Design review of a minibinder against arsenate reductase

The target was arsenate reductase, an enzyme that reduces arsenate to arsenite.

Target sequence, which may represent a single domain: MSEITIWHNPRCAKSRQTLELLRARGIEPKIVEYLKARPSVEQLRDAAKKLSARPADMMRKKEPAWRERDLNNAESDDDLFEAMFHEPVLIERPIVFRGDTAVIGRPPEAVLAII

The site spanned helices and loops, with many basic side chains, several glutamates and a small nonpolar patch. The binder was a helical protein of 94 residues.

Starting sequence: MSSLEEEFIRALRRHLEAVREGRGTPEELLRRFREEMIELLERLARQAGGVSDSNFFVWKQEILIAFSDYVDGDIDDEDAEAIAREIAEEIRRQ

The predicted pose of the binder on its target:
């Protein structure tokens, strides 16, 4: 069975609810508090791949960091991954990983699709 | 609680009130919050005798995310204030 990992923010209600749903199913995921243990650019690129998403689709575009870094005018996906590395507030949470797939737990019930 | 910590909480409350009263677009509200509250957070860190860059980075991200969640309606005034108080306490303890 593939290990399940959650990029978690314990101060976020949807992140907590997603973790509780996993635990209600008897799953104790590997918890990564991504604000503290910042994902590398490589890990962020891998996350986008597992989400089957463009990097912008895993980002919180309303954050001031989006405008301050001029991300609407980013020249490449690498600029977006670098931005998320330097400003983790830009990363949508939680992200739950299993094997080659991932889902954003918004709503938290979305996690049920990959467990 | 120190007078600076009280200033931090009062400033938070003013920003929450601005959201409730619709005194800007979400982007404007978030920008104003960041400008004032990060300055106060830096002052709290200095009052504590300095903090590690990594801890300060985390606290900065956490307060910004909490306010963004408030603007979205994902948390209420009580939750936002509790988070801010927890952050201030963590800074004091280092």
């Amino acid at each position: 069975m593939s290990e399940i990992t959650i990029w978690h923010n314990p101060r976020c209600a949807k992140s907590r609810q997603t973790l509780e749903l996993l635990r209600a199913r008897g799953i104790e995921p590997k918890i990564v508090e991504y604000l503290k243990a910042r994902p590398s650019v490589e890990q962020l690129r891998d996350a986008a791949k597992k989400l089957s998403a463009r990097p912008a689709d895993m980002m919180r575009k309303k954050e001031p960091a989006w405008r301050e870094r001029d991300l609407n005018n980013a020249e490449s996906d690498d600029d977006l991954f670098e931005a998320m590395f330097h400003e983790p507030v830009l990363i949508e949470r939680p992200i739950v990983f299993r094997g080659d797939t991932a889902v954003i737990g918004r709503p938290p019930e979305a996690v049920l699709a990959i467990i | 609680m120190s007078s600076l910590e009280e200033e931090f909480i009062r400033a938070l409350r003013r920003h929450l009130e601005a959201v409730r009263e619709g005194r800007g677009t979400p982007e404007e509200l978030l920008r104003r919050f960041r400008e004032e509250m990060i300055e106060l957070l830096e002052r709290l860190a200095r009052q504590a005798g300095g903090v590690s860059d990594s801890n300060f980075f985390v606290w900065k991200q956490e307060i910004l995310i909490a306010f963004s969640d408030y603007v979205d309606g994902d948390i209420d005034d009580e939750d936002a204030e509790a988070i801010a108080r927890e952050i201030a306490e963590e800074i004091r303890r280092q």

At the outset, binder helix 3 lay across the target's Leu35 and Val89, helix 2 faced the target's Pro64, Arg67 and Glu68, and helix 4 met the target's Arg11. All structures and binding effects here were computed, and would need confirming by experiment.

Step 1. Changing serine 68 to aspartate in the starting design was predicted to be severely damaging. From helix 3, the serine had hydrogen-bonded to target Arg60 and Glu63, whereas the edited binder could not be placed reliably. Aspartate lacks a hydroxyl donor and may have been repelled by that glutamate.

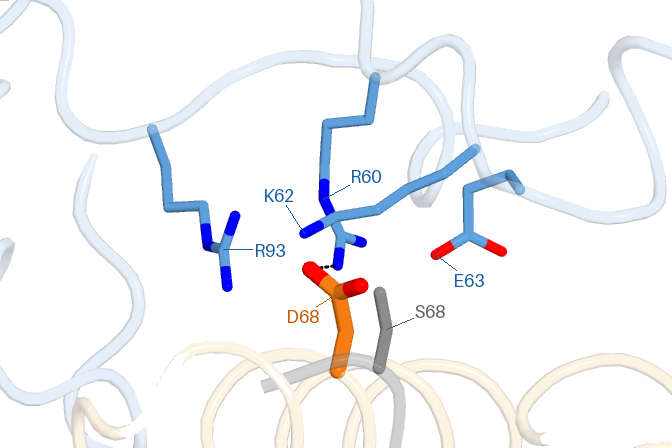
Serine 68 (gray) to aspartate (orange), with target Arg60, Lys62, Glu63 and Arg93 in blue. Only one of the repeated predictions is pictured each time, with dashes for its possible hydrogen bonds; the text goes by what most predictions agree on, which may be fewer bonds.

Step 2. Asparagine 55 to aspartate was predicted to be tolerated, leaving the design about level. Neither side chain made lasting contact with the target from this helix 3 position. The starting design remained the current lead.

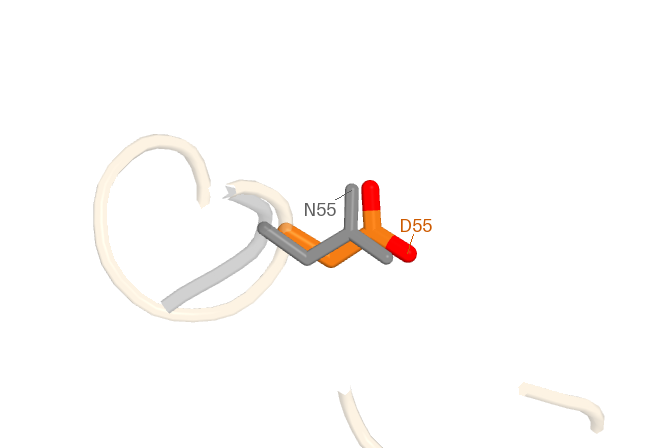
Asparagine 55 to aspartate, with no target residue near enough to show.

Step 3. With isoleucine 65 changed to asparagine, the design came out behind in the prediction. The isoleucine, on helix 3, had rested against target Leu35 and Val89, and no dependable binding arrangement emerged without it. A polar amide was probably a poor partner for this nonpolar patch.

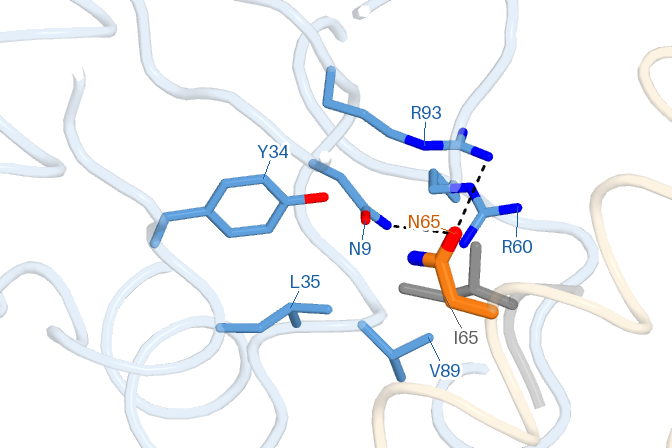
Isoleucine 65 to asparagine, among target residues including Leu35 and Val89.

Step 4. Leucine 64 to valine also fell behind in the prediction. The leucine had no consistent target contact, yet the variant's position on the target became uncertain. Contacts did not explain this, though a beta-branched valine may have suited helix 3 less well.

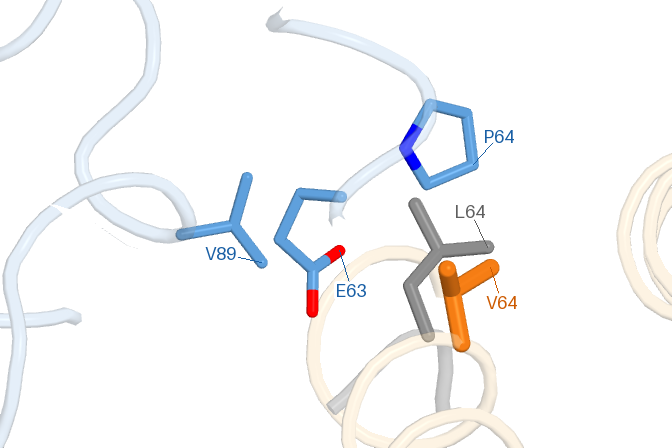
Leucine 64 to valine, with target Glu63, Pro64 and Val89.

Step 5. Leucine 30 to lysine was predicted to be advantageous, and this design became the current lead. The lysine, on helix 2, preserved the leucine's packing against target Pro64 and added a hydrogen bond to the backbone of target Lys62. A hydrocarbon stem ending in an amine can do both jobs. That apparently outweighed losses on helix 3, where Gln61 left target Val89, Ser68 lost its hydrogen bond to target Arg60, and Asp72 lost its salt bridge to target Lys62.

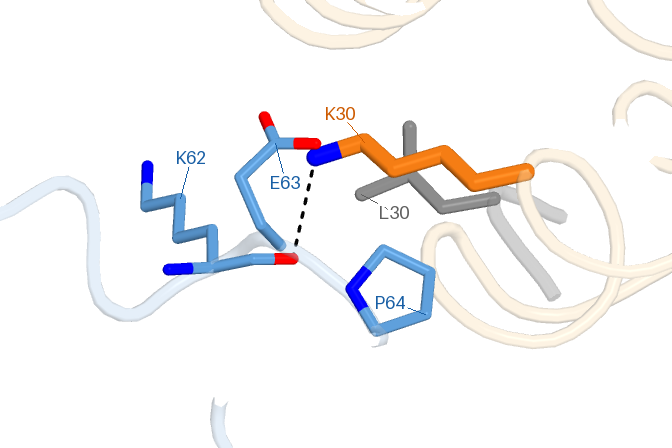
Leucine 30 to lysine, beside target Lys62, Glu63 and Pro64.

Step 6. Arginine 31 to aspartate came out ahead in the prediction and was kept alongside Lys30. The arginine had only grazed target Pro64. The aspartate formed a salt bridge with target Arg67, while binder Glu27 lost its own bridge to that residue. Reversing the charge on this turn of helix 2 seemed worthwhile despite the nearby negative charge of target Glu68.

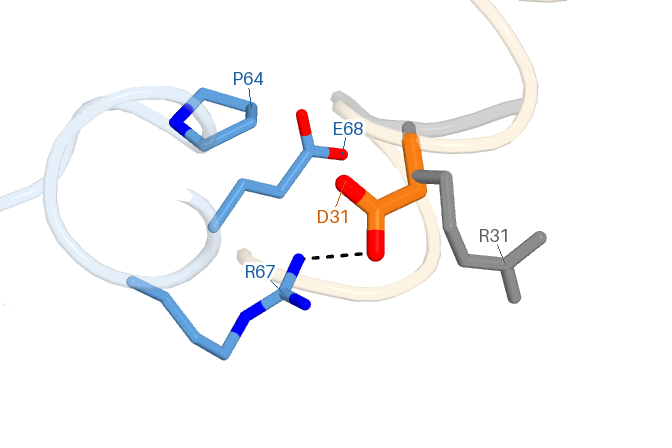
Arginine 31 to aspartate, facing target Pro64, Arg67 and Glu68.

Step 7. Lengthening aspartate 31 to glutamate was predicted to be damaging. The salt bridge to target Arg67 disappeared, while the acid stayed close to target Glu68. Negative charge here probably paid off only when the side chain's length placed it well against the arginine.

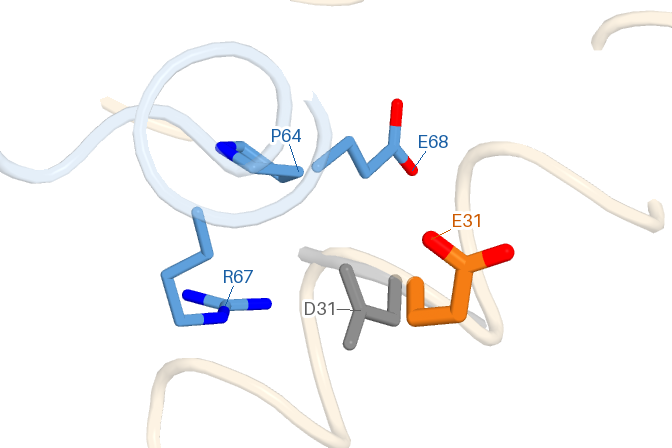
Aspartate 31 to glutamate, with target Pro64, Arg67 and Glu68.

Step 8. Aspartate 72 to glycine came out behind the current lead in the prediction. By then the aspartate only brushed target Lys62, and glycine made no persistent contact. The edit may have removed a longer-range attraction or loosened the end of helix 3.

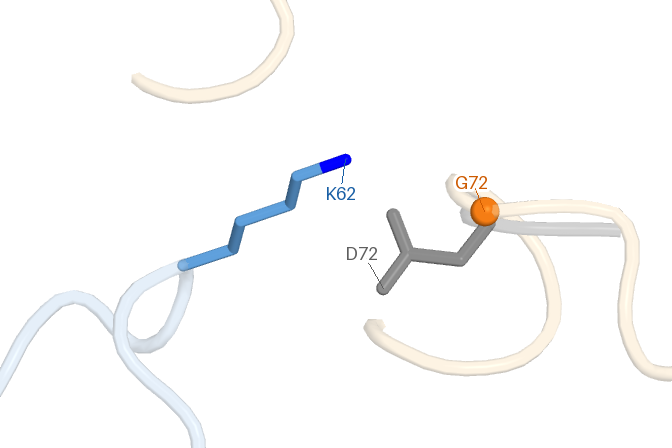
Aspartate 72 to glycine, near target Lys62.

Step 9. The prediction put aspartate 72 to tyrosine behind as well. The ring packed against target Lys62, and binder Glu27 regained its salt bridge to target Arg67, but these gains were not enough. Both replacements at position 72 removed an acid, suggesting that charge mattered more there than added surface.

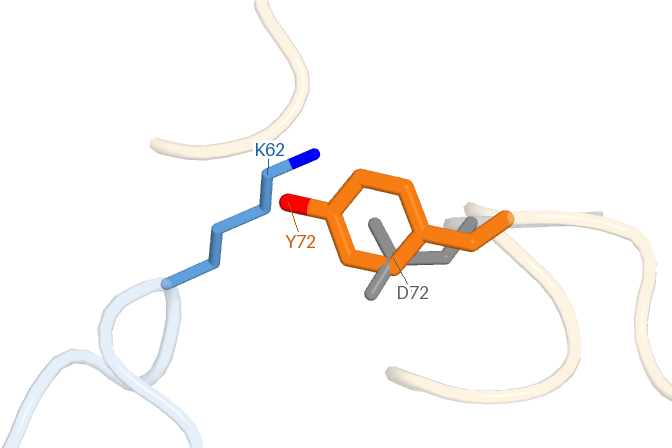
Aspartate 72 to tyrosine, near target Lys62.

Step 10. Lysine 30 to threonine was predicted to be damaging. Threonine still lay against target Pro64 but lost the hydrogen bond to the backbone of target Lys62, presumably for lack of reach. A hydrogen bond from binder Gln61 to target Glu87 and a restored salt bridge from binder Asp72 to target Lys62 did not compensate.

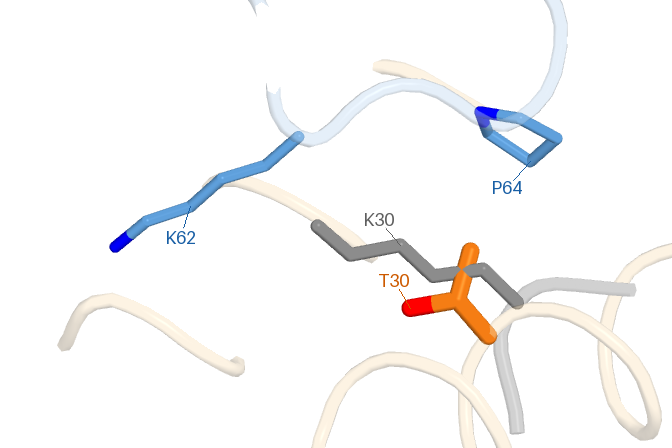
Lysine 30 to threonine, with target Lys62 and Pro64.

Step 11. Changing aspartate 77 to proline moved the design ahead in the prediction, and the edit joined the current lead. Neither residue engaged the target steadily, although binder Val58 gained packing against target Leu35. Any benefit was probably indirect, perhaps from proline stiffening the beginning of helix 4.

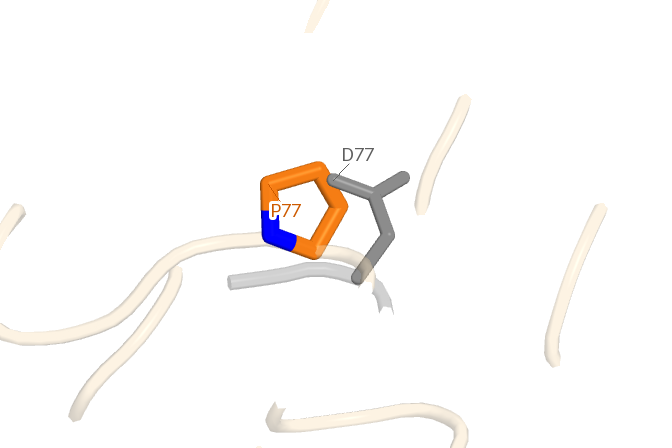
Aspartate 77 to proline, with no target residue close enough to draw.

Step 12. Isoleucine 87 to lysine came out far behind in the prediction. The isoleucine had lightly touched target Arg11 from helix 4, and lysine put a positive charge beside it, making repulsion a likely cause. Binder Glu62 also stopped packing against that arginine, and binder Val58 and Gln61 came away from target Leu35. New helix 2 contacts, including a salt bridge from Lys30 to target Glu63, did not make up the difference.

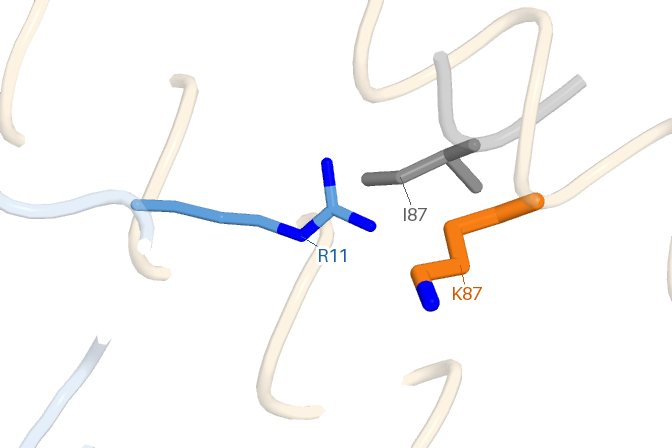
Isoleucine 87 to lysine, beside target Arg11.

Step 13. Glutamate 62 to alanine was predicted to be highly damaging. From helix 3, the glutamate had both packed against target Arg11 and formed a salt bridge with it, whereas alanine scarcely reached it. Although binder Gln61 regained contact with target Val89, the result suggested that the acids on helix 4 could not stand in for this one.

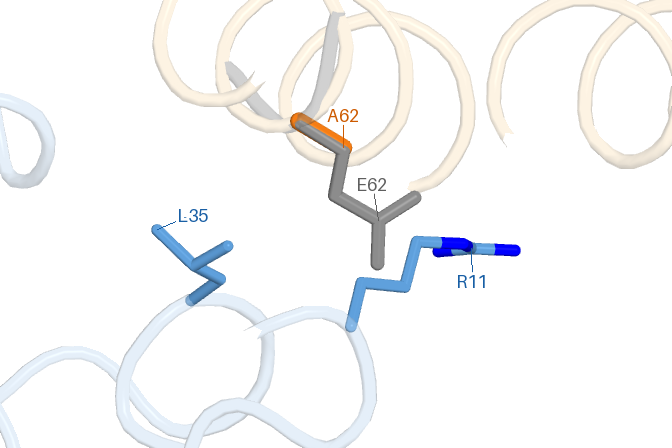
Glutamate 62 to alanine, with target Arg11 and Leu35.

Step 14. Enlarging isoleucine 65 to phenylalanine left the design behind in the prediction. The ring kept the contacts with target Leu35 and Val89 and extended to target Arg60 and Arg93, while binder Gln61 gained packing on target Pro88 and Val89. However, binder Val58 lost target Leu35, and binder Asp72 approached the like-charged target Glu63. The extra bulk may have shifted helix 3 unfavorably.

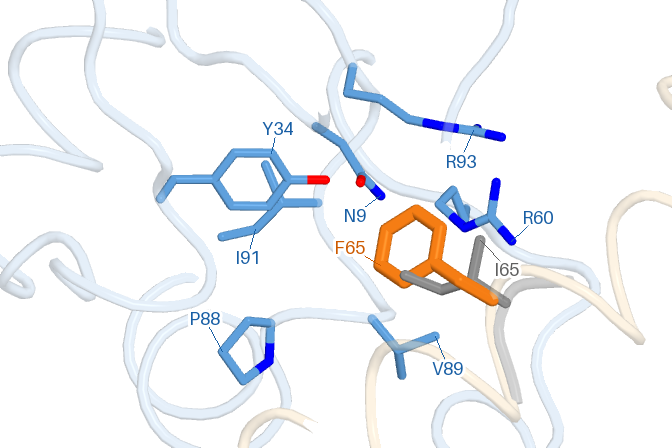
Isoleucine 65 to phenylalanine, among target residues including Arg60, Val89 and Arg93.

Step 15. Phenylalanine 57 to tyrosine was predicted to be damaging. Both rings packed against target Arg38 and Pro88 from helix 3, and the hydroxyl added a hydrogen bond to the backbone of target His86. Binder Gln61 gained contact with target Val89, but binder Arg34 now sat near target Arg67. That repulsion, or the cost of stripping water from the hydroxyl, may have outweighed the gains.

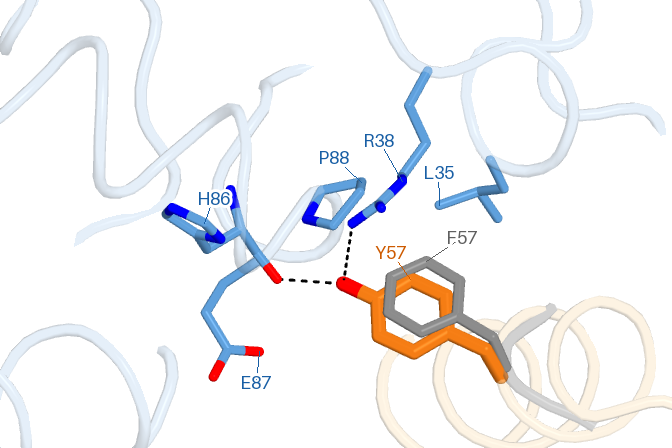
Phenylalanine 57 to tyrosine, with target residues including Arg38, His86 and Pro88.

Step 16. With lysine 30 changed to tryptophan, the design fell far behind in the prediction. Tryptophan retained contact with target Pro64 but hydrogen-bonded to target Glu68 in place of the Lys62 backbone. Binder Asp31 also lost its salt bridge to target Arg67, so the large ring plausibly disturbed its neighbor too.

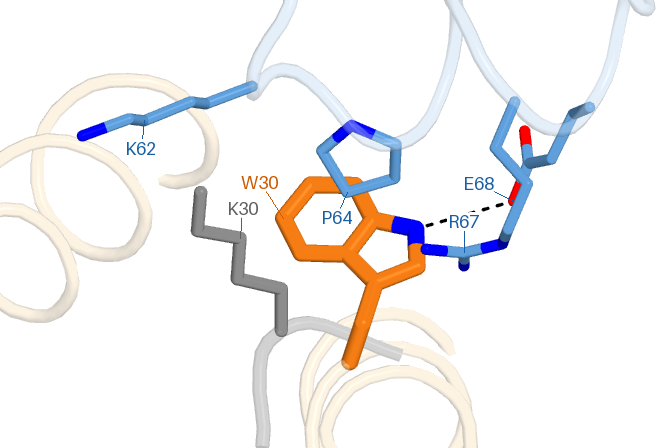
Lysine 30 to tryptophan, with target Lys62, Pro64, Arg67 and Glu68.

Step 17. Asparagine 55 to aspartate, now made in a design carrying Lys30, Asp31 and Pro77, came out ahead in the prediction and was kept. The position still had no lasting target contact, although binder Ile87 settled against target Arg11. Extra negative charge may have suited the basic site, but the contacts did not establish why the same edit had been neutral in step 2.

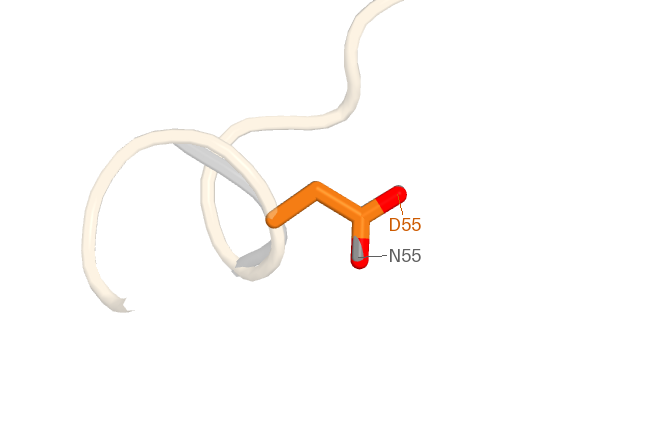
Asparagine 55 to aspartate, with no target residue within drawing distance.

The best design overall combined leucine 30 to lysine, arginine 31 to aspartate, asparagine 55 to aspartate and aspartate 77 to proline. It came out far ahead of the start in the prediction, with a confidently modelled interface.

Final sequence: MSSLEEEFIRALRRHLEAVREGRGTPEELKDRFREEMIELLERLARQAGGVSDSDFFVWKQEILIAFSDYVDGDIDPEDAEAIAREIAEEIRRQ

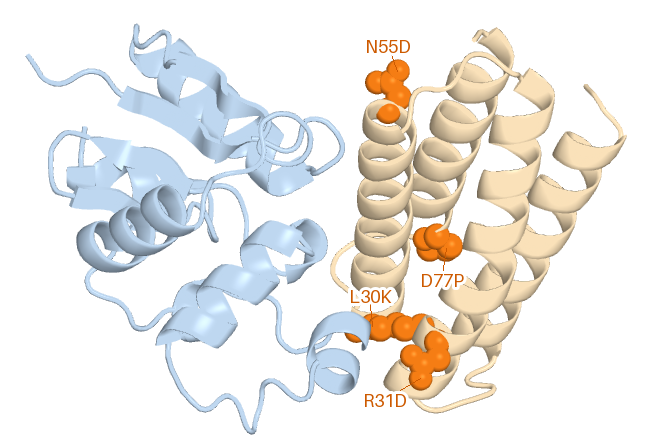
The final complex, with the target in pale blue, the binder in pale orange and side chains that differ from the start as orange spheres.

The predictions favored a binder that met the target's basic residues with well-placed acids. Target Arg11 was held by binder Glu62, Glu86 and Glu90, with nonpolar Ile83 and Ile87 alongside, though only positions 62 and 87 of these were tested. Binder Asp69 paired with target Arg60 and Arg93, and binder Asp74 with target Arg106, both also untested. On helix 3, the preferred choices were a plain aromatic ring at 57, leucine at 64, a medium-sized aliphatic residue at 65, a small hydroxyl at 68 and an acid at 72. Helix 2 did best with lysine at 30 reaching the target backbone and a short acid at 31. Away from the contacts, binder Pro77 helped, as did Asp55 in the later background.

The predictions most strongly disfavored a positive charge or a missing acid beside target Arg11, an acid at binder position 68, and a bulky ring at binder position 30. Larger side chains at binder positions 57, 65 and 72 were also disfavored, even though each added contact with the target.